# Substitutions in a minibinder against an osmotin thaumatin-like protein

The target is an osmotin thaumatin-like protein from Ceratobasidiaceae.

Target sequence: MRFISVITSFALVAGVQAAHQITLRNNCGFAVGLKLSNWPGHPAYTGPALGTLNAKSSKTVNVPNGWDGRICDAAGGCGGGDCYGKCSMTEFNMDANGLNYYDISNIQAYTVPQKIESGCGSVTCTSPSCPCDQAYGIGNTAGTCPGSSTPDRPVRACGQPNFTIIYCP

Starting binder, the first template: DEIALLTLRLKRRMKLGYDEFNPEKKALFAKISRGEIKTAEELEEVRKVFSSFPPIAEALDELIEAVQ

Predicted starting complex, target first:
């Protein structure tokens, strides 16, 4: 008689963390439509569409290690699913030489007030004319501030993995 | 690190023009993003392809100088 051992498979609920958690908090009195767009050449977010973030609500998404992408609002007429058009956005280049690079960009438009909080600090832009080192201003593709030619002043770097984006901070 | 910062600047300028790129330019952007183009010689060839995009060409010139 051969005893057949029945191995009961326990599904490991792997809390497999995507390497970066992004918390999206809508403090606005109105809903914010959200789009996430991946830049090519890096690991892509393949989860559910972000959809609409209701007034006074939050959600969390996870992006993979090495993700290079952006999250934009749909309020300004961003079409095509790639954050192209007149929308505010937050931009991320994760795990670039051990650091996560992030910024607020209003180069194409200002549509909703935003803040990014990281483990290293924050950047905030609540008007079309916010300080030049807090967000890329409308048309300011170089990211300069008056009186200096130093580019990319709004960009921050942080070695901590997770971020919070606050709409209407 | 200067090379890392210059690479981020190049990628940002490419992202701003991306929707206007032909397939060759889009493929080169993906290669740059993956770190597959590193030498001054390789970057010079990319620079020729992007000559019609002055902000991108400028960022390539800065990166080429830095890697030499």
């Amino acid at each position: 008689m051969r005893f057949i051992s029945v191995i009961t498979s326990f599904a490991l609920v792997a809390g497999v963390q995507a390497a970066h958690q992004i918390t999206l908090r809508n403090n606005c009195g109105f809903a914010v439509g959200l789009k996430l767009s991946n830049w090519p050449g890096h690991p892509a977010y393949t989860g559910p569409a972000l959809g609409t973030l209701n007034a006074k609500s939050s959600k969390t998404v996870n992006v993979p290690n090495g993700w290079d992408g952006r999250i934009c609002d749909a309020a300004g007429g961003c079409g095509g699913g790639d954050c192209y058009g007149k929308c505010s956005m937050t931009e991320f280049n994760m795990d670039a030489n051990g650091l996560n690079y992030y910024d607020i960009s209003n180069i194409q438009a200002y549509t909703v007030p935003q803040k990014i909080e990281s483990g290293c600090g924050s950047v905030t832009c609540t008007s079309p004319s916010c300080p030049c080192d807090q967000a890329y201003g409308i048309g300011n593709t170089a990211g300069t501030c008056p009186g200096s030619s130093t580019p990319d002043r709004p960009v921050r770097a942080c070695g901590q993995p997770n971020f919070t984006i606050i709409y209407c901070p | 690190d200067e090379i890392a910062l210059l690479t981020l600047r190049l990628k940002r300028r490419m992202k701003l023009g991306y929707d206007e790129f032909n397939p060759e330019k889009k493929a080169l952007f993906a290669k740059i993003s993956r770190g597959e183009i590193k030498t001054a010689e390789e970057l010079e060839e990319v620079r020729k392809v992007f000559s019609s995009f002055p902000p991108i060409a400028e960022a390539l010139d800065e990166l080429i100088e830095a890697v030499q």

All structures and binding outcomes here are predictions, with no experimental measurement behind them.

## K15L + Y18I

On the binder's first helix, K15 lies against target W39 and forms a salt bridge with target D68, while Y18 covers target W39 and P40. Predicted binding is weaker, and the template stays. The mutant has no reliable placement, perhaps because aliphatic side chains replace neither the charge nor the ring.

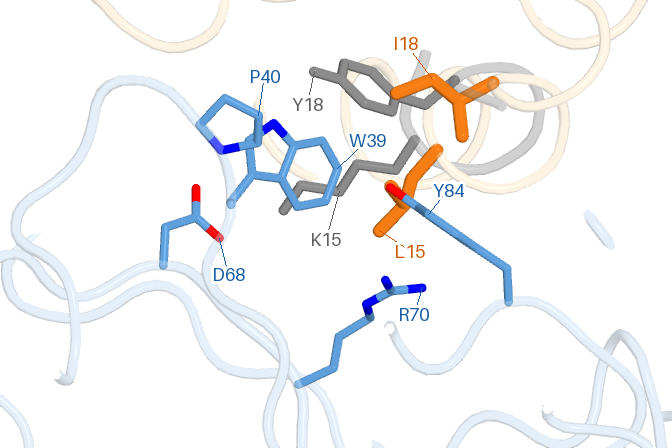
K15L + Y18I near target W39, P40 and D68, with old side chains gray, new ones orange and target residues blue. Throughout, dashed lines are the polar contacts of just the one model drawn; some don't hold up in repeat predictions, and the text doesn't count them.

## E20K + P55E

Neither E20 in helix 1 nor P55 in helix 4 touches the target consistently. The mutant outperforms in silico and becomes the template. The new residues make no steady contact either. Elsewhere, binder S33 gains a hydrogen bond to target H42 but leaves target G41, and binder L8 leaves target N93. These shifts do not clearly explain the gain, though removing a proline may steady helix 4.

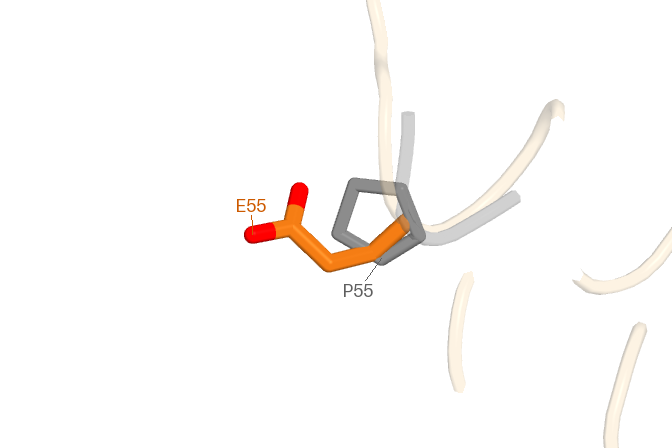
P55E, with no target residue close enough to draw.

## Y18S + F29Y

Binder Y18 and F29, the latter in helix 2, both rest on target W39 and P40. Replacing them is predicted to impair binding severely, and no trustworthy complex emerges. Serine removes a ring and tyrosine adds a hydroxyl; either could spoil this nonpolar patch.

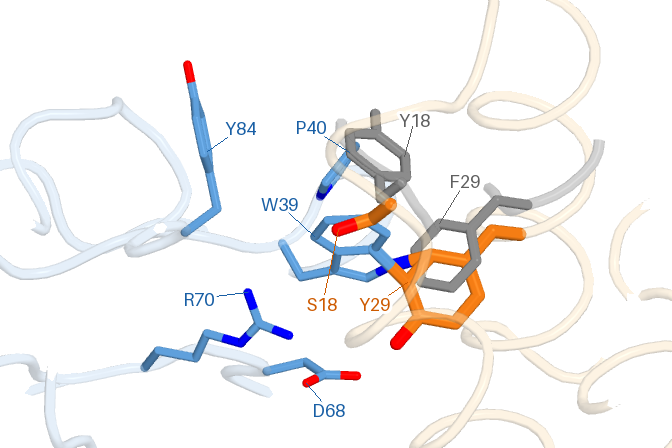
Y18S + F29Y beside target W39 and P40.

## K15V + Y18Q

Binder K15 and Y18 share target W39, with the lysine also pairing with target D68 and the tyrosine reaching target P40. The mutant underperforms the template by a wide margin in silico. Its position is unresolved, but valine cannot form a salt bridge, and glutamine is probably a poor substitute for an aromatic face.

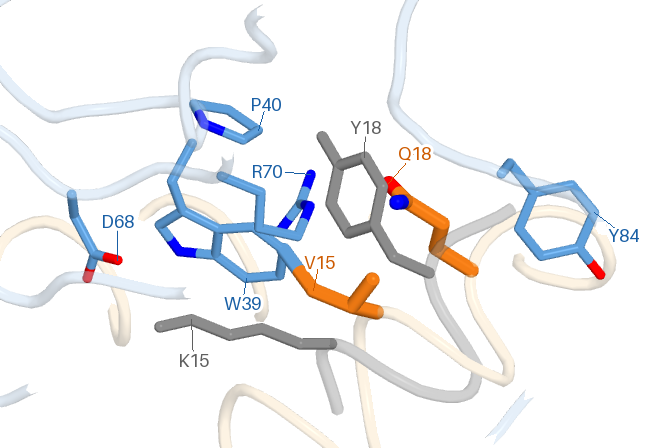
K15V + Y18Q with target W39, P40 and D68.

## L8W + R13W

In helix 1, L8 contacts target Y101, whereas R13 has no steady partner. With two tryptophans, predicted binding is weaker. The model cannot place this mutant with confidence; an indole may be too bulky at position 8, although R13W could also be responsible.

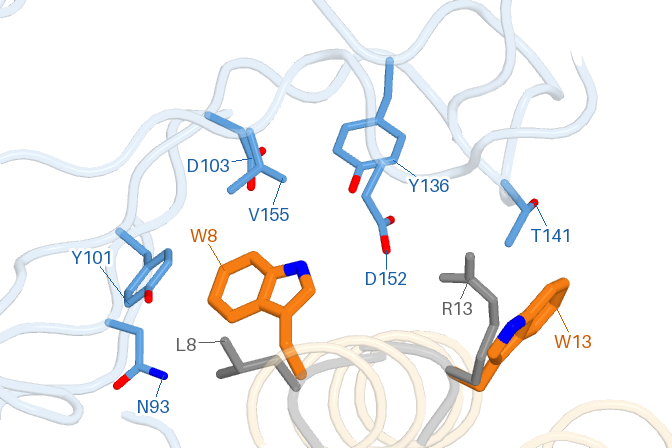
L8W + R13W near target Y101, T141 and D152.

## L16M + F29I

Binder L16 sits against target I107 and T141, and binder F29 against target W39 and P40. Computed binding is much weaker, and the docking is uncertain. Both positions remain hydrophobic, which suggests that shape matters at one or both.

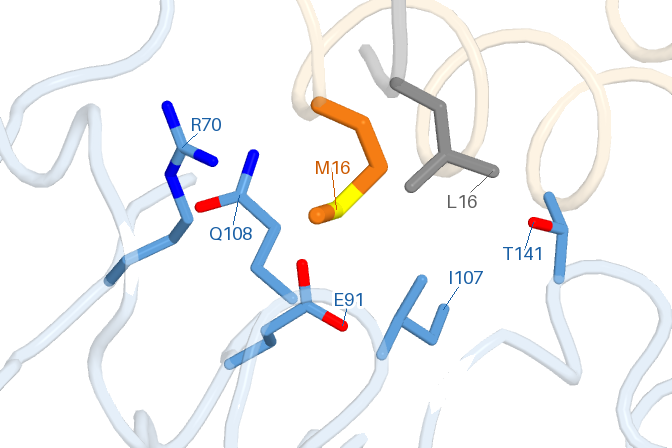
L16M beside target I107 and T141.

## L8F + R9E

These helix 1 neighbours touch target Y101 and P151, respectively. The pair is predicted to impair binding greatly, leaving no dependable structure. Glutamate might be repelled by nearby target D152, and phenylalanine, like tryptophan, might crowd position 8.

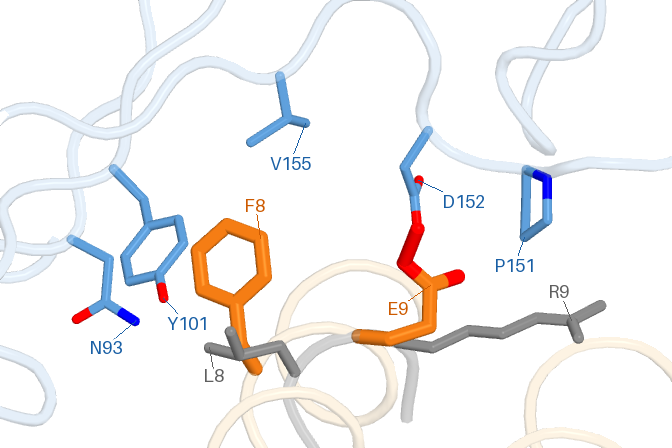
L8F + R9E near target Y101, P151 and D152.

## R9Q + R12Y

Binder R9 leans on target P151, and R12, a turn along the helix, forms salt bridges with target E91 and D103. This mutant underperforms in silico. Its contacts cannot be assigned, but losing two positive charges beside an acidic surface is a plausible cause.

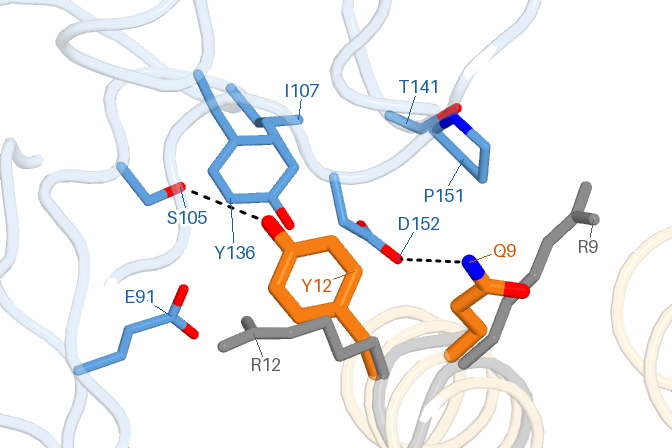
R9Q + R12Y with target E91, P151 and D152.

## K15H + F29M

Binder K15 and F29 meet target W39 from different helices, also touching target D68 and P40, respectively. Predicted binding is far weaker, with no convincing bound arrangement. A short, mostly neutral histidine would probably lose the salt bridge, and methionine lacks the flat face of phenylalanine.

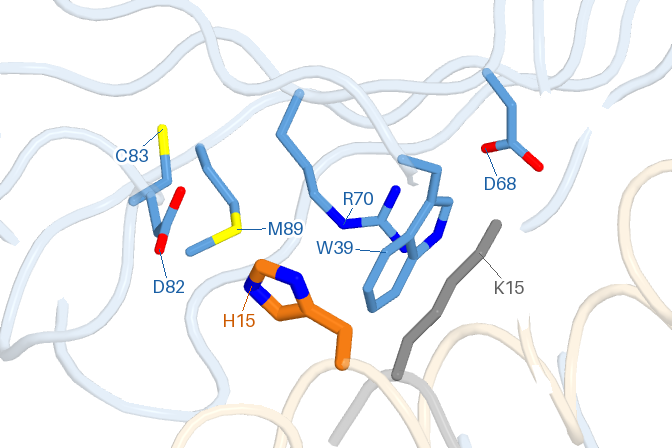
K15H near target W39 and D68.

## K15F + D19L

Binder D19 lies against target Y84, one turn beyond the K15 contact with target W39 and D68. The mutant falls well short of the template in silico and cannot be positioned reliably. Extra hydrophobic surface apparently does not compensate for removing these charged residues.

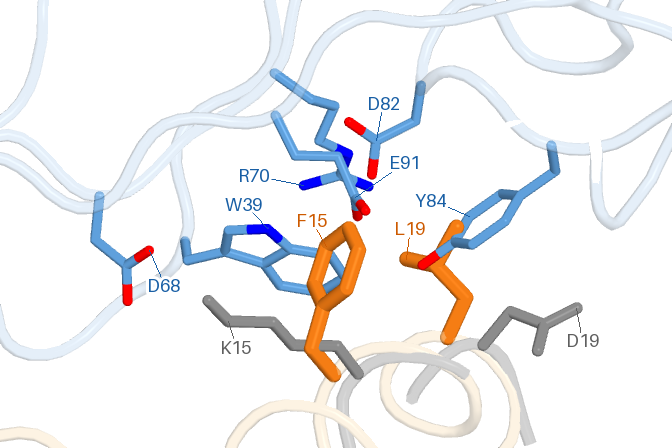
K15F + D19L, laid onto the template's pose, near target W39, D68 and Y84.

## L16I + R34P

Binder L16 contacts target I107 and T141, while R34, in the loop after helix 2, contacts target G41. Predicted binding is much stronger, and both substitutions enter the template. The new residues keep the same partners, but binder R12 now reaches target V155 and binder S33 hydrogen-bonds to target D68. Proline may stiffen the loop beside S33, or isoleucine may fit better; this mutant cannot separate the two.

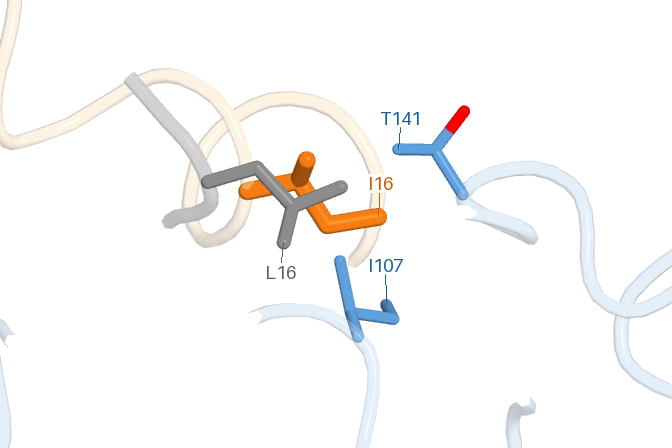
L16I beside target I107 and T141.

## I16L + S33G

Binder I16 touches target I107 and T141, and S33, ending helix 2, hydrogen-bonds to target H42 and D68. These substitutions are predicted to impair binding markedly, so the template is kept. L16 retains only T141, and G33 just grazes H42. Binder R12 swaps target D152 and V155 for E91, while binder L8 and R9 pick up target N93 and D152, respectively. Losing the serine's hydrogen bonds is a likely cost, though the return to leucine may contribute.

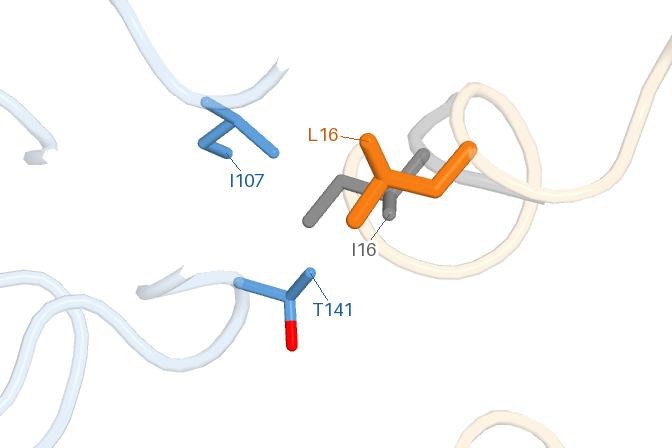
I16L beside target I107 and T141.

## R9E + K15Y

In the template, R9 rests on target P151, and K15 engages target W39 and D68. The mutant underperforms heavily in silico. No clear binding mode appears, plausibly because positive charge is lost near both D152 and D68 of the target.

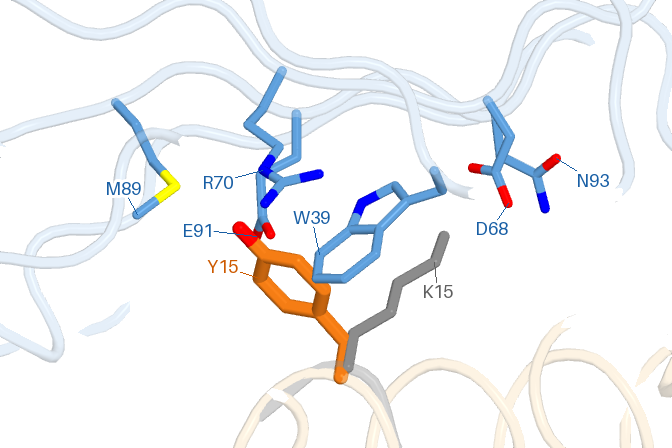
K15Y, laid onto the template's pose, near target W39 and D68.

## K11Y + R13M

On helix 1, K11 hydrogen-bonds to target H42 and pairs with target D68. In this template R13 also has partners, the backbone of target T141 and the carboxylate of target D152. Predicted binding is far weaker, and the geometry is uncertain. Methionine cannot reproduce the arginine's polar contacts, and tyrosine may fit poorly at position 11.

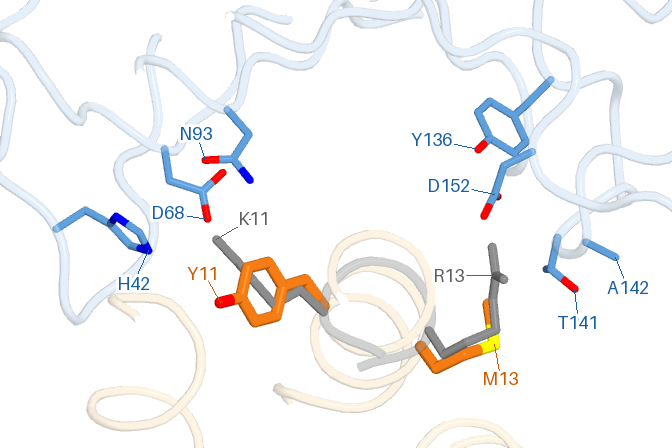
K11Y + R13M with target H42, D68, T141 and D152.

## R12E + K15R

Binder R12 forms a salt bridge with target D152 and touches target V155; binder K15 holds target W39 and D68. A large loss of binding is predicted, with no credible complex to inspect. Charge reversal at position 12 is the obvious suspect, although arginine may not fit where lysine does.

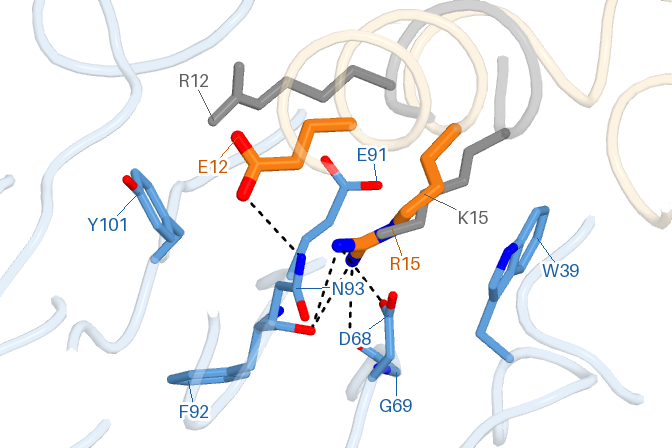
R12E + K15R near target W39, D68 and E91.

## K11L + I16F

Binder K11 makes polar contacts with target H42 and D68, while binder I16 lies on target I107 and T141. This mutant outperforms the template in silico and replaces it. F16 keeps both partners and adds target Y136, whereas L11 has no persistent contact. Binder L5 gains target Y101, but binder A30 leaves target P40 and S33 loses its bond to target D68. The larger ring probably outweighs the lost polar contacts, though neither substitution is tested alone.

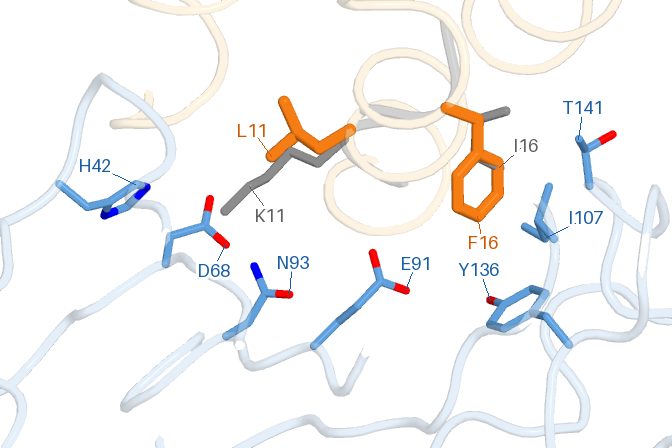
K11L + I16F with target H42, D68, I107, Y136 and T141.

## R12T + E55Q

Binder R12 contacts target D152 and V155, and binder E55 now hydrogen-bonds to target T141. Predicted binding is much weaker, and the template stands. The mutant's placement is doubtful. Since glutamine can still hydrogen-bond, losing the arginine's charge and reach seems the likelier cause.

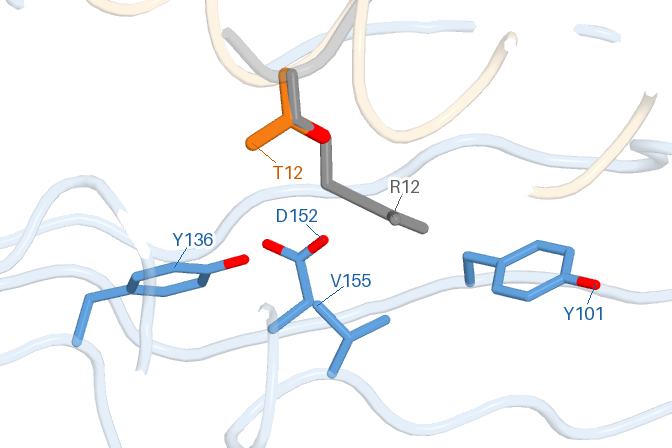
R12T near target D152 and V155.

## K11L + L16F + E20K + R34P + P55E

The best design carries these substitutions relative to the start, which it far outperforms in silico, and its interface is modelled with confidence.

Final sequence: DEIALLTLRLLRRMKFGYDKFNPEKKALFAKISPGEIKTAEELEEVRKVFSSFPEIAEALDELIEAVQ

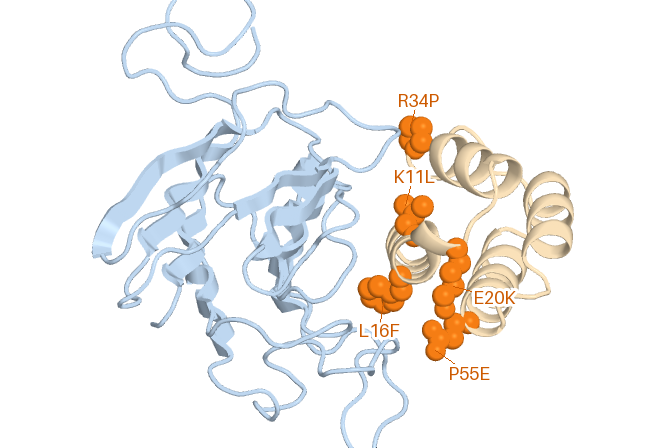
The final complex, with the target pale blue, the binder pale orange and side chains that differ from the start as orange spheres.

The predictions favor a first helix that presents positive charges to the target's acidic residues: K15 to D68, and R12 and R13 to D152, with R9 alongside on target P151. Hydrophobic side chains flank them, with leucines at positions 5 and 8 on target Y101 and phenylalanine at 16 against target I107, Y136 and T141.

At the target's W39 to H42 loop, the models favor aromatic Y18 and F29 over W39 and P40, a hydrogen-bonding serine at 33 for H42, and proline at 34 beside G41. Binder D19 and E55 add contacts with target Y84 and T141, respectively, while positions 11 and 20 need no steady partner.

Because all substitutions come in pairs, these single-position preferences remain inferences. Taken together, the predictions argue against acidic residues at binder positions 9 and 12, bulky rings at 8, glycine at 33, and replacing K15, Y18 or F29.